# Designing a minibinder for glucosamine--fructose-6-phosphate aminotransferase

The surface covered by this binder was mostly β-strand, bordered by a helix and a loop, and mixed nonpolar side chains with charged ones. It belonged to a glucosamine--fructose-6-phosphate aminotransferase from Pseudomonadota, possibly just one domain of it.

Target sequence: MSEKFPMILLPASVGAWGADAFSSTLKAELERLRSDVLPIAHAVGAGNRLDDSDLGIIVNEVRSDESRIYARVGVFFAEIIDCVTCGGGSGMRDEAYCELSVTIDRATGEAGFVPL

Starting binder: QKIISKAEYKEIKSELYDMLQEYLDNGGDEELREELEEEIEYLRYEYSKDERMQRLLRILEKILNQ

This is the structural model for those sequences.
């Protein structure tokens, strides 16, 4: 089991479960994560770069059972489309969007992310 | 017909995300949907030549129609 990736915790979101501030709390916690945690790279076109410096998060659908919170979240980010004949680095910025399934353990705050 | 600054674009995006979140938090409330659709329509005409804005608006419409 020592070969698992580092565990991601969302303790503020667990603490806010059932409160009016849950969606804003989850949004804020997810915004601090980047594309090395959030599996959003699949929404980027082949050969294009992902820009995760200014993510927009929306919390769509939320439910729970006794042990876990389940959320469907949308992630707005930027895709950089490079022009190789323009001298490099002159990428065009375009809007990208994808949705994730977020599962949060209510006891520990441990979170899992699955692209939808 | 406007050209949008980077700072203005960021502020418009933030407002749109807030309106979308409010709509979702209220179970898809029809009045909130109409308010967001009106803003989308205004921006579609006002920034018709800004391709990044137009793509954002198409994404928002797709979300609203799901």

The 66-residue binder laid its first and third helices across target I58, F76 and Y97, with target D54, R93, D94 and E95 nearby. All structures were predicted, and every effect on binding was judged from a model's scoring of the interface, not measured. Each variant was compared with the parent sequence, the best design up to that point.

## 1. K10L/L24I/R55M

Binder K10 grazed target D54, and L24 rested on target N60. R55 formed a salt bridge with target D94 and a hydrogen bond to the E95 backbone.

The variant scored below the starting design and was dropped. All three new side chains packed on their predecessors' partners, but methionine made neither of arginine's polar bonds. Binder L20 also left target F76, so several losses may have contributed.

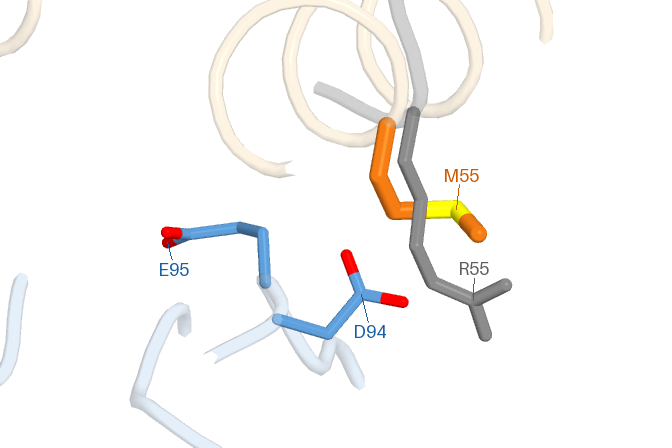
R55M beside target D94 and E95, with the old side chain gray, the new one orange and target residues blue. Here and below, any dashes link polar atoms that lie close in one sampled model; the text goes by what most predictions agree on, which may be fewer bonds.

## 2. Y17W/R52K/L60V

Binder Y17 lay against target G56 and F76, and L60 also touched F76. R52 paired with target E95 but sat near the like-charged R93.

These changes were predicted to weaken binding greatly, and the parent stayed. W17 kept the old contacts, but K52 lost the salt bridge, and binder V60 and L20 lost F76. Poorer coverage of that ring may have contributed.

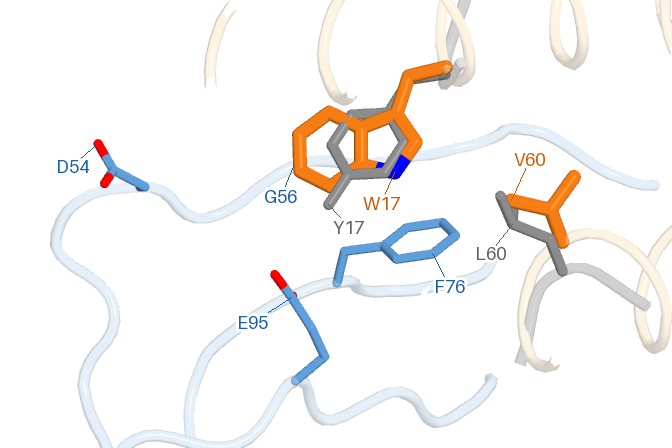
Y17W and L60V with target D54, G56, F76 and E95.

## 3. E51K/R52E

Two neighboring binder charges were reversed. E51 had no steady target contact, while R52 bridged to target E95 close to target R93.

The variant scored above the starting design and became the parent sequence. K51 brushed target D94, and E52 packed against target R93, though now near the like-charged E95. Relieving repulsion between the arginines plausibly helped, but neither change was tested alone.

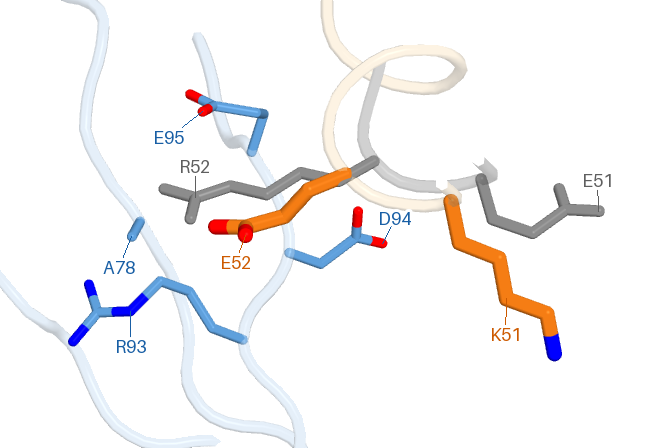
R52E and E51K with target A78, R93, D94 and E95.

## 4. K10G/Q21R/D25N

Binder Q21 touched target I58 and V59 and hydrogen-bonded to the V59 backbone. K10 only skimmed target D54, as D25 did target S23 and V59.

The variant fell far below the parent and was discarded. No reliable pose emerged, leaving the new contacts unknown. Glycine could have loosened the first helix, or arginine could have disrupted the backbone bond.

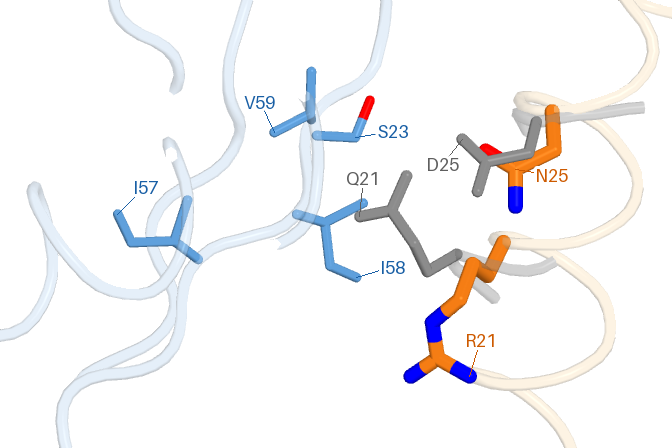
Q21R and D25N with target S23, I57, I58 and V59.

## 5. Y9F/L24R/D25G

Binder Y9 hydrogen-bonded to target E95, L24 leaned on target N60, and D25 lightly touched target S23 and V59.

Predicted binding weakened, so the parent was kept. R24 gained a hydrogen bond to N60, but F9, lacking a hydroxyl, merely packed on E95, and G25 lost contact. The new bond apparently did not offset those losses.

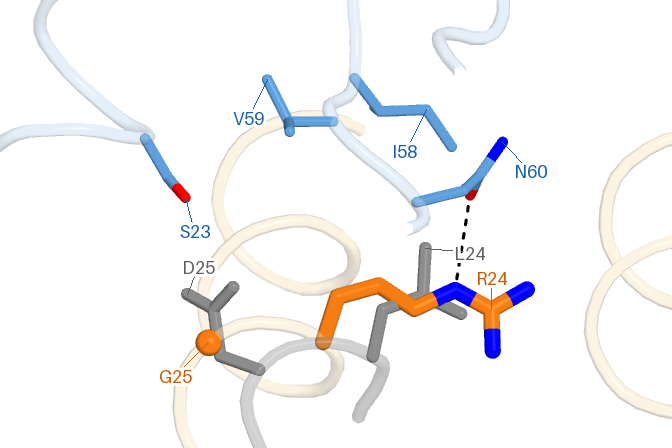
L24R and D25G with target S23, I58, V59 and N60.

## 6. I4L/R55A/Q66A

Binder R55 lay on target D94 and E95 and bonded to the E95 backbone. I4 had no regular partner, and Q66 grazed target R72 and E99.

This combination scored below the parent and was set aside. A55 hardly reached the two acids, and neither L4 nor A66 held a contact. Binder Q21 also lost target I58, and I59 lost target A96, so the cost may have been spread across the interface.

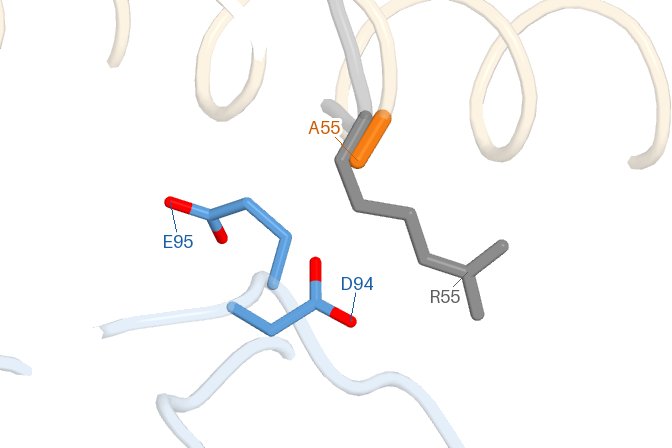
R55A beside target D94 and E95.

## 7. Y9F/L24D/Q66E

In the parent, Y9 bonded to target E95, L24 packed against target N60, and Q66 brushed target R72 and E99.

The changes were predicted to weaken binding and were not kept. F9 again lacked the hydrogen bond, D24 only skimmed target I58 and N60, and E66 put a negative charge near E99. Any of these could have hurt.

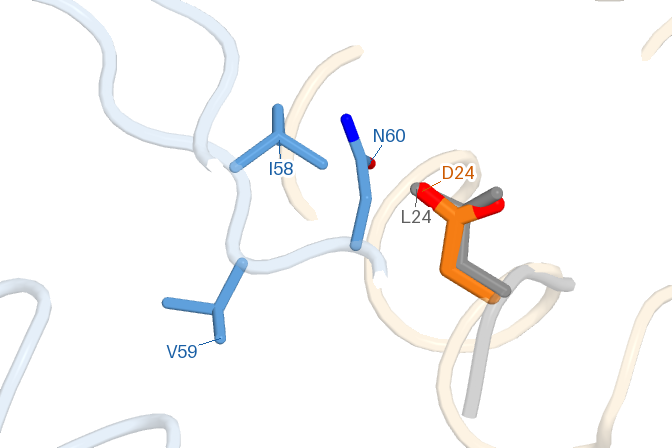
L24D with target I58, V59 and N60.

## 8. Y17D/L56P

Both binder residues touched target F76, with Y17 also on target G56 and L56 on target E95.

The variant scored far below the parent, which remained. D17 scarcely reached target I58 and F76, P56 kept only E95, and binder L60 lost F76 too. Proline probably distorted the third helix, while aspartate was a poor neighbor for a nonpolar patch.

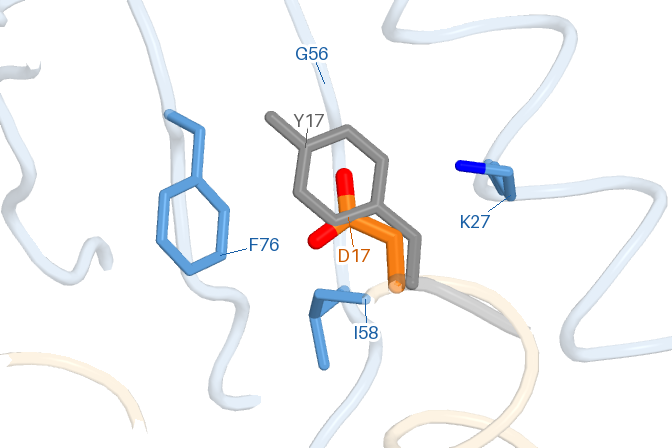
Y17D with target K27, G56, I58 and F76.

## 9. L24P/L60Q

The two binder leucines packed on the target, L24 against N60 and L60 against F76.

Predicted binding dropped sharply, and the variant was abandoned. The binder could not be placed with confidence. A proline within the first helix and a polar amide facing F76 were both plausible causes.

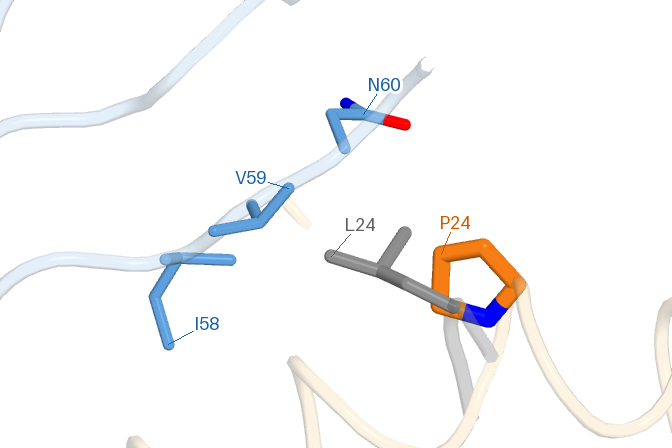
L24P with target I58, V59 and N60, the variant overlaid on the parent's pose.

## 10. K13Y/Q21M/L60V

Binder K13 formed salt bridges with target D54 and E95. Q21 bonded to the target's V59 backbone, and L60 touched target F76.

The variant landed far below the parent and was rejected. Its pose was too uncertain to read. Tyrosine cannot form lysine's salt bridges, nor methionine the glutamine's hydrogen bond, so polar anchors were probably lost.

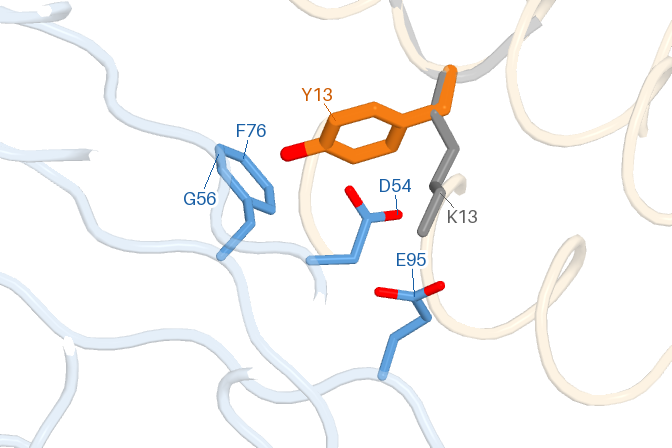
K13Y with target D54, G56, F76 and E95, the variant overlaid on the parent's pose.

## 11. Y9F/K51E/L56Y

Binder Y9 bonded to target E95, K51 brushed target D94, and L56 sat against target F76 and E95.

The parent scored above this variant and was retained. Y56 kept both partners, but binder L20 lost F76 and Q21 lost target I58, perhaps because the larger ring shifted the fit. F9 again gave up its hydrogen bond, and E51 had no steady contact.

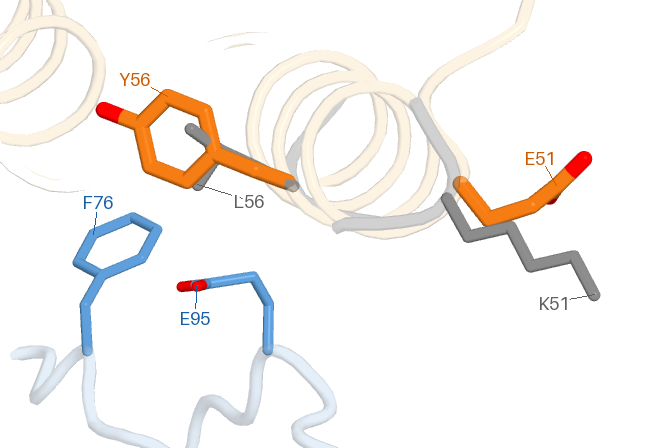
L56Y and K51E with target F76 and E95.

## 12. Y17W/I63F

Binder Y17 covered target G56 and F76, while I63 met target F76 and Y97.

The pair was predicted to weaken binding substantially and was dropped. W17 added target I58, and F63 exchanged F76 for target I58 and N60. Binder L20, Q21 and I59 each lost a contact, suggesting that the bulkier rings crowded the interface.

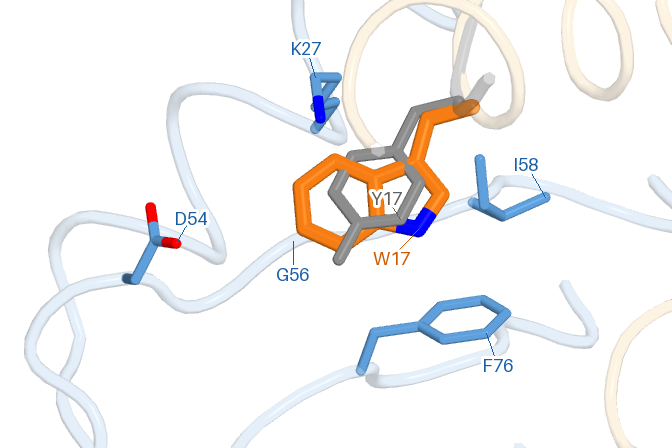
Y17W with target K27, D54, G56, I58 and F76.

## 13. K6L/Y17T/R55A

Binder K6 had no steady partner. Y17 lay on target G56 and F76, and R55 touched target D94 and E95, bonding to the latter's backbone.

These changes were predicted to strengthen binding, and the variant became the parent sequence. L6 packed on target R93, and A55 on E95. T17 kept F76 and hydrogen-bonded to target K27. Binder K13 gained F76 and a bond to the target's D54 backbone, although L20, Q21 and L24 each shed a contact.

The smaller threonine may have let the first helix settle differently, but no change was isolated. R55A had also appeared in variant 6, so its own effect remained unclear.

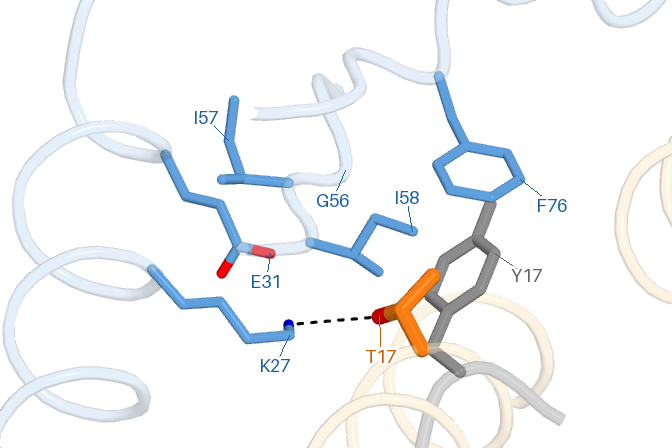
Y17T with target K27, E31, G56, I57, I58 and F76.

## 14. Y45K/L60V

Binder Y45, in the second helix, made no steady target contact, while L60 touched target F76.

The variant scored about level with the parent, which stayed. K45 remained off the interface, and V60 still reached F76. Valine was thus tolerated here, suggesting that the drops in variants 2 and 10 involved the accompanying changes or the earlier parent.

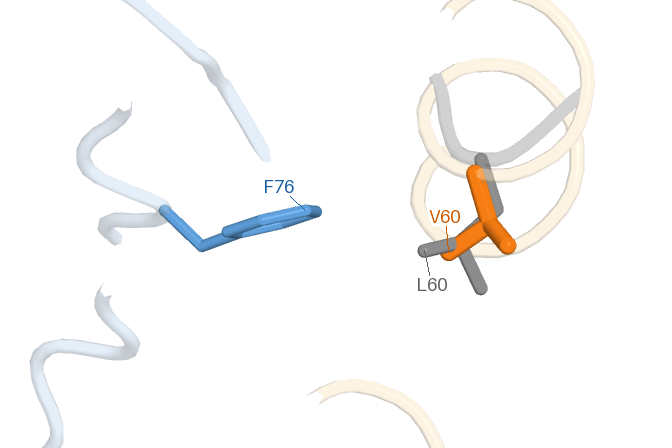
L60V beside target F76.

## 15. E31G/E61R

Neither binder glutamate, E31 in the second helix or E61 in the third, regularly touched the target.

Predicted binding was essentially unchanged, and the parent was kept. Both replacements also stayed clear of the target, which probably explained the indifference.

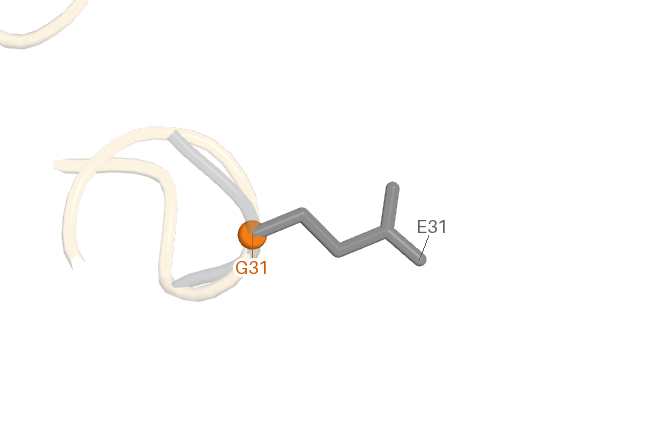
Binder change E31G, with no target residue close enough to draw.

## 16. Q21M/E52W

Binder Q21 touched target K27 and V59 and bonded to the V59 backbone. E52 packed on target R93 and D94, and in this parent formed a salt bridge with R93.

The variant scored below the parent and was not adopted. M21 spread onto target S23 and I58, and W52 hydrogen-bonded to target E95. However, the backbone bond and the R93 salt bridge vanished, as did binder K13's bridge to target D54. Broader packing apparently could not replace them.

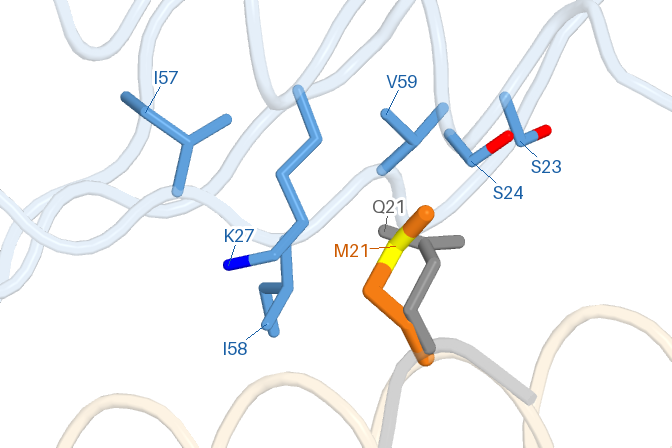
Q21M with target S23, S24, K27, I57, I58 and V59.

## 17. L32D/L36I/E41A

All three positions lay in the binder's second helix, without steady target contacts.

The result was roughly a tie, leaving the parent in place. The new residues stayed off the interface. Elsewhere, binder L24 gained target I58 and L6 lost target R93, with no evident net effect.

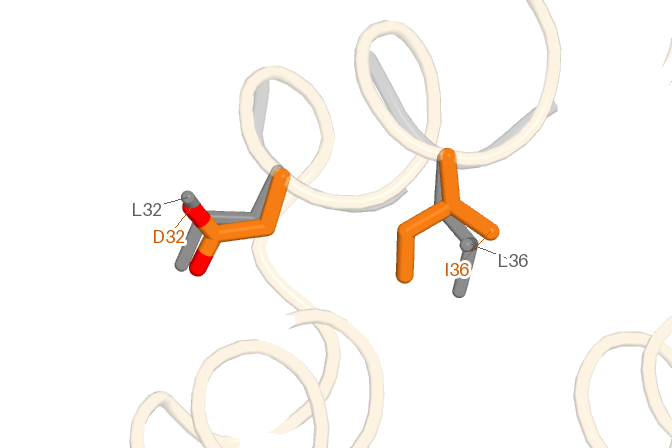
L32D and L36I, with no target residue close enough to draw.

## 18. Y23W/E34A

Binder Y23, in the first helix, and E34, in the second, had no consistent target partners.

The variant scored much like the parent, which was retained. Neither replacement engaged the target. Binder L24 again gained target I58 while L6 lost target R93, suggesting that L6's contact was dispensable.

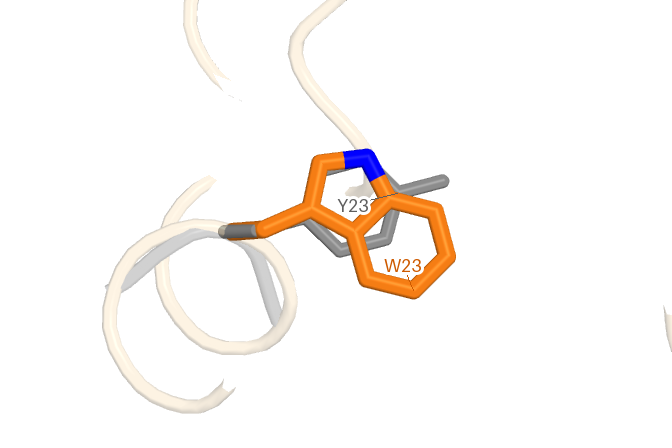
Y23W, with no target residue close enough to draw.

## The final design

Variant 13 was the best overall, carrying K6L/Y17T/E51K/R52E/R55A. It scored above the starting design, and its interface was predicted with confidence.

Final binder: QKIISLAEYKEIKSELTDMLQEYLDNGGDEELREELEEEIEYLRYEYSKDKEMQALLRILEKILNQ

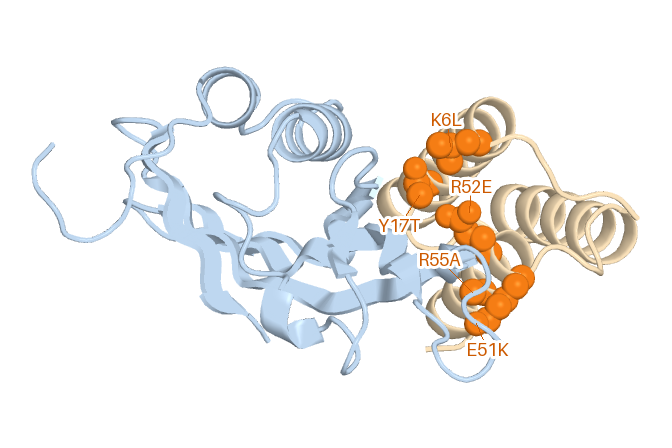
The final complex, with the target pale blue, the binder pale orange and side chains that differ from the start as orange spheres.

## What this target wants from a binder

The predictions favored moderately sized nonpolar side chains at the center. Binder L56, I59, L60 and I63 surrounded target F76, with I59 and I63 also on target Y97, while L20 covered target I58. Position 60 tolerated valine in the final design. At position 17, the favored design had threonine, small enough to sit by F76 and able to bond to target K27.

Around this center, the predictions favored matched polar partners: binder Y9 with target E95, K13 with target D54 and E95, D18 with target K27, Q21 with the target's V59 backbone, D25 with target S23, and E52 with target R93.

They disfavored variants with helix prolines, bulkier rings at binder positions 17, 56 or 63, or replacements for Y9, K13, Q21 or L24, while changes confined to positions off the interface made little difference. Because changes always came in groups, these preferences for individual positions remained inferences.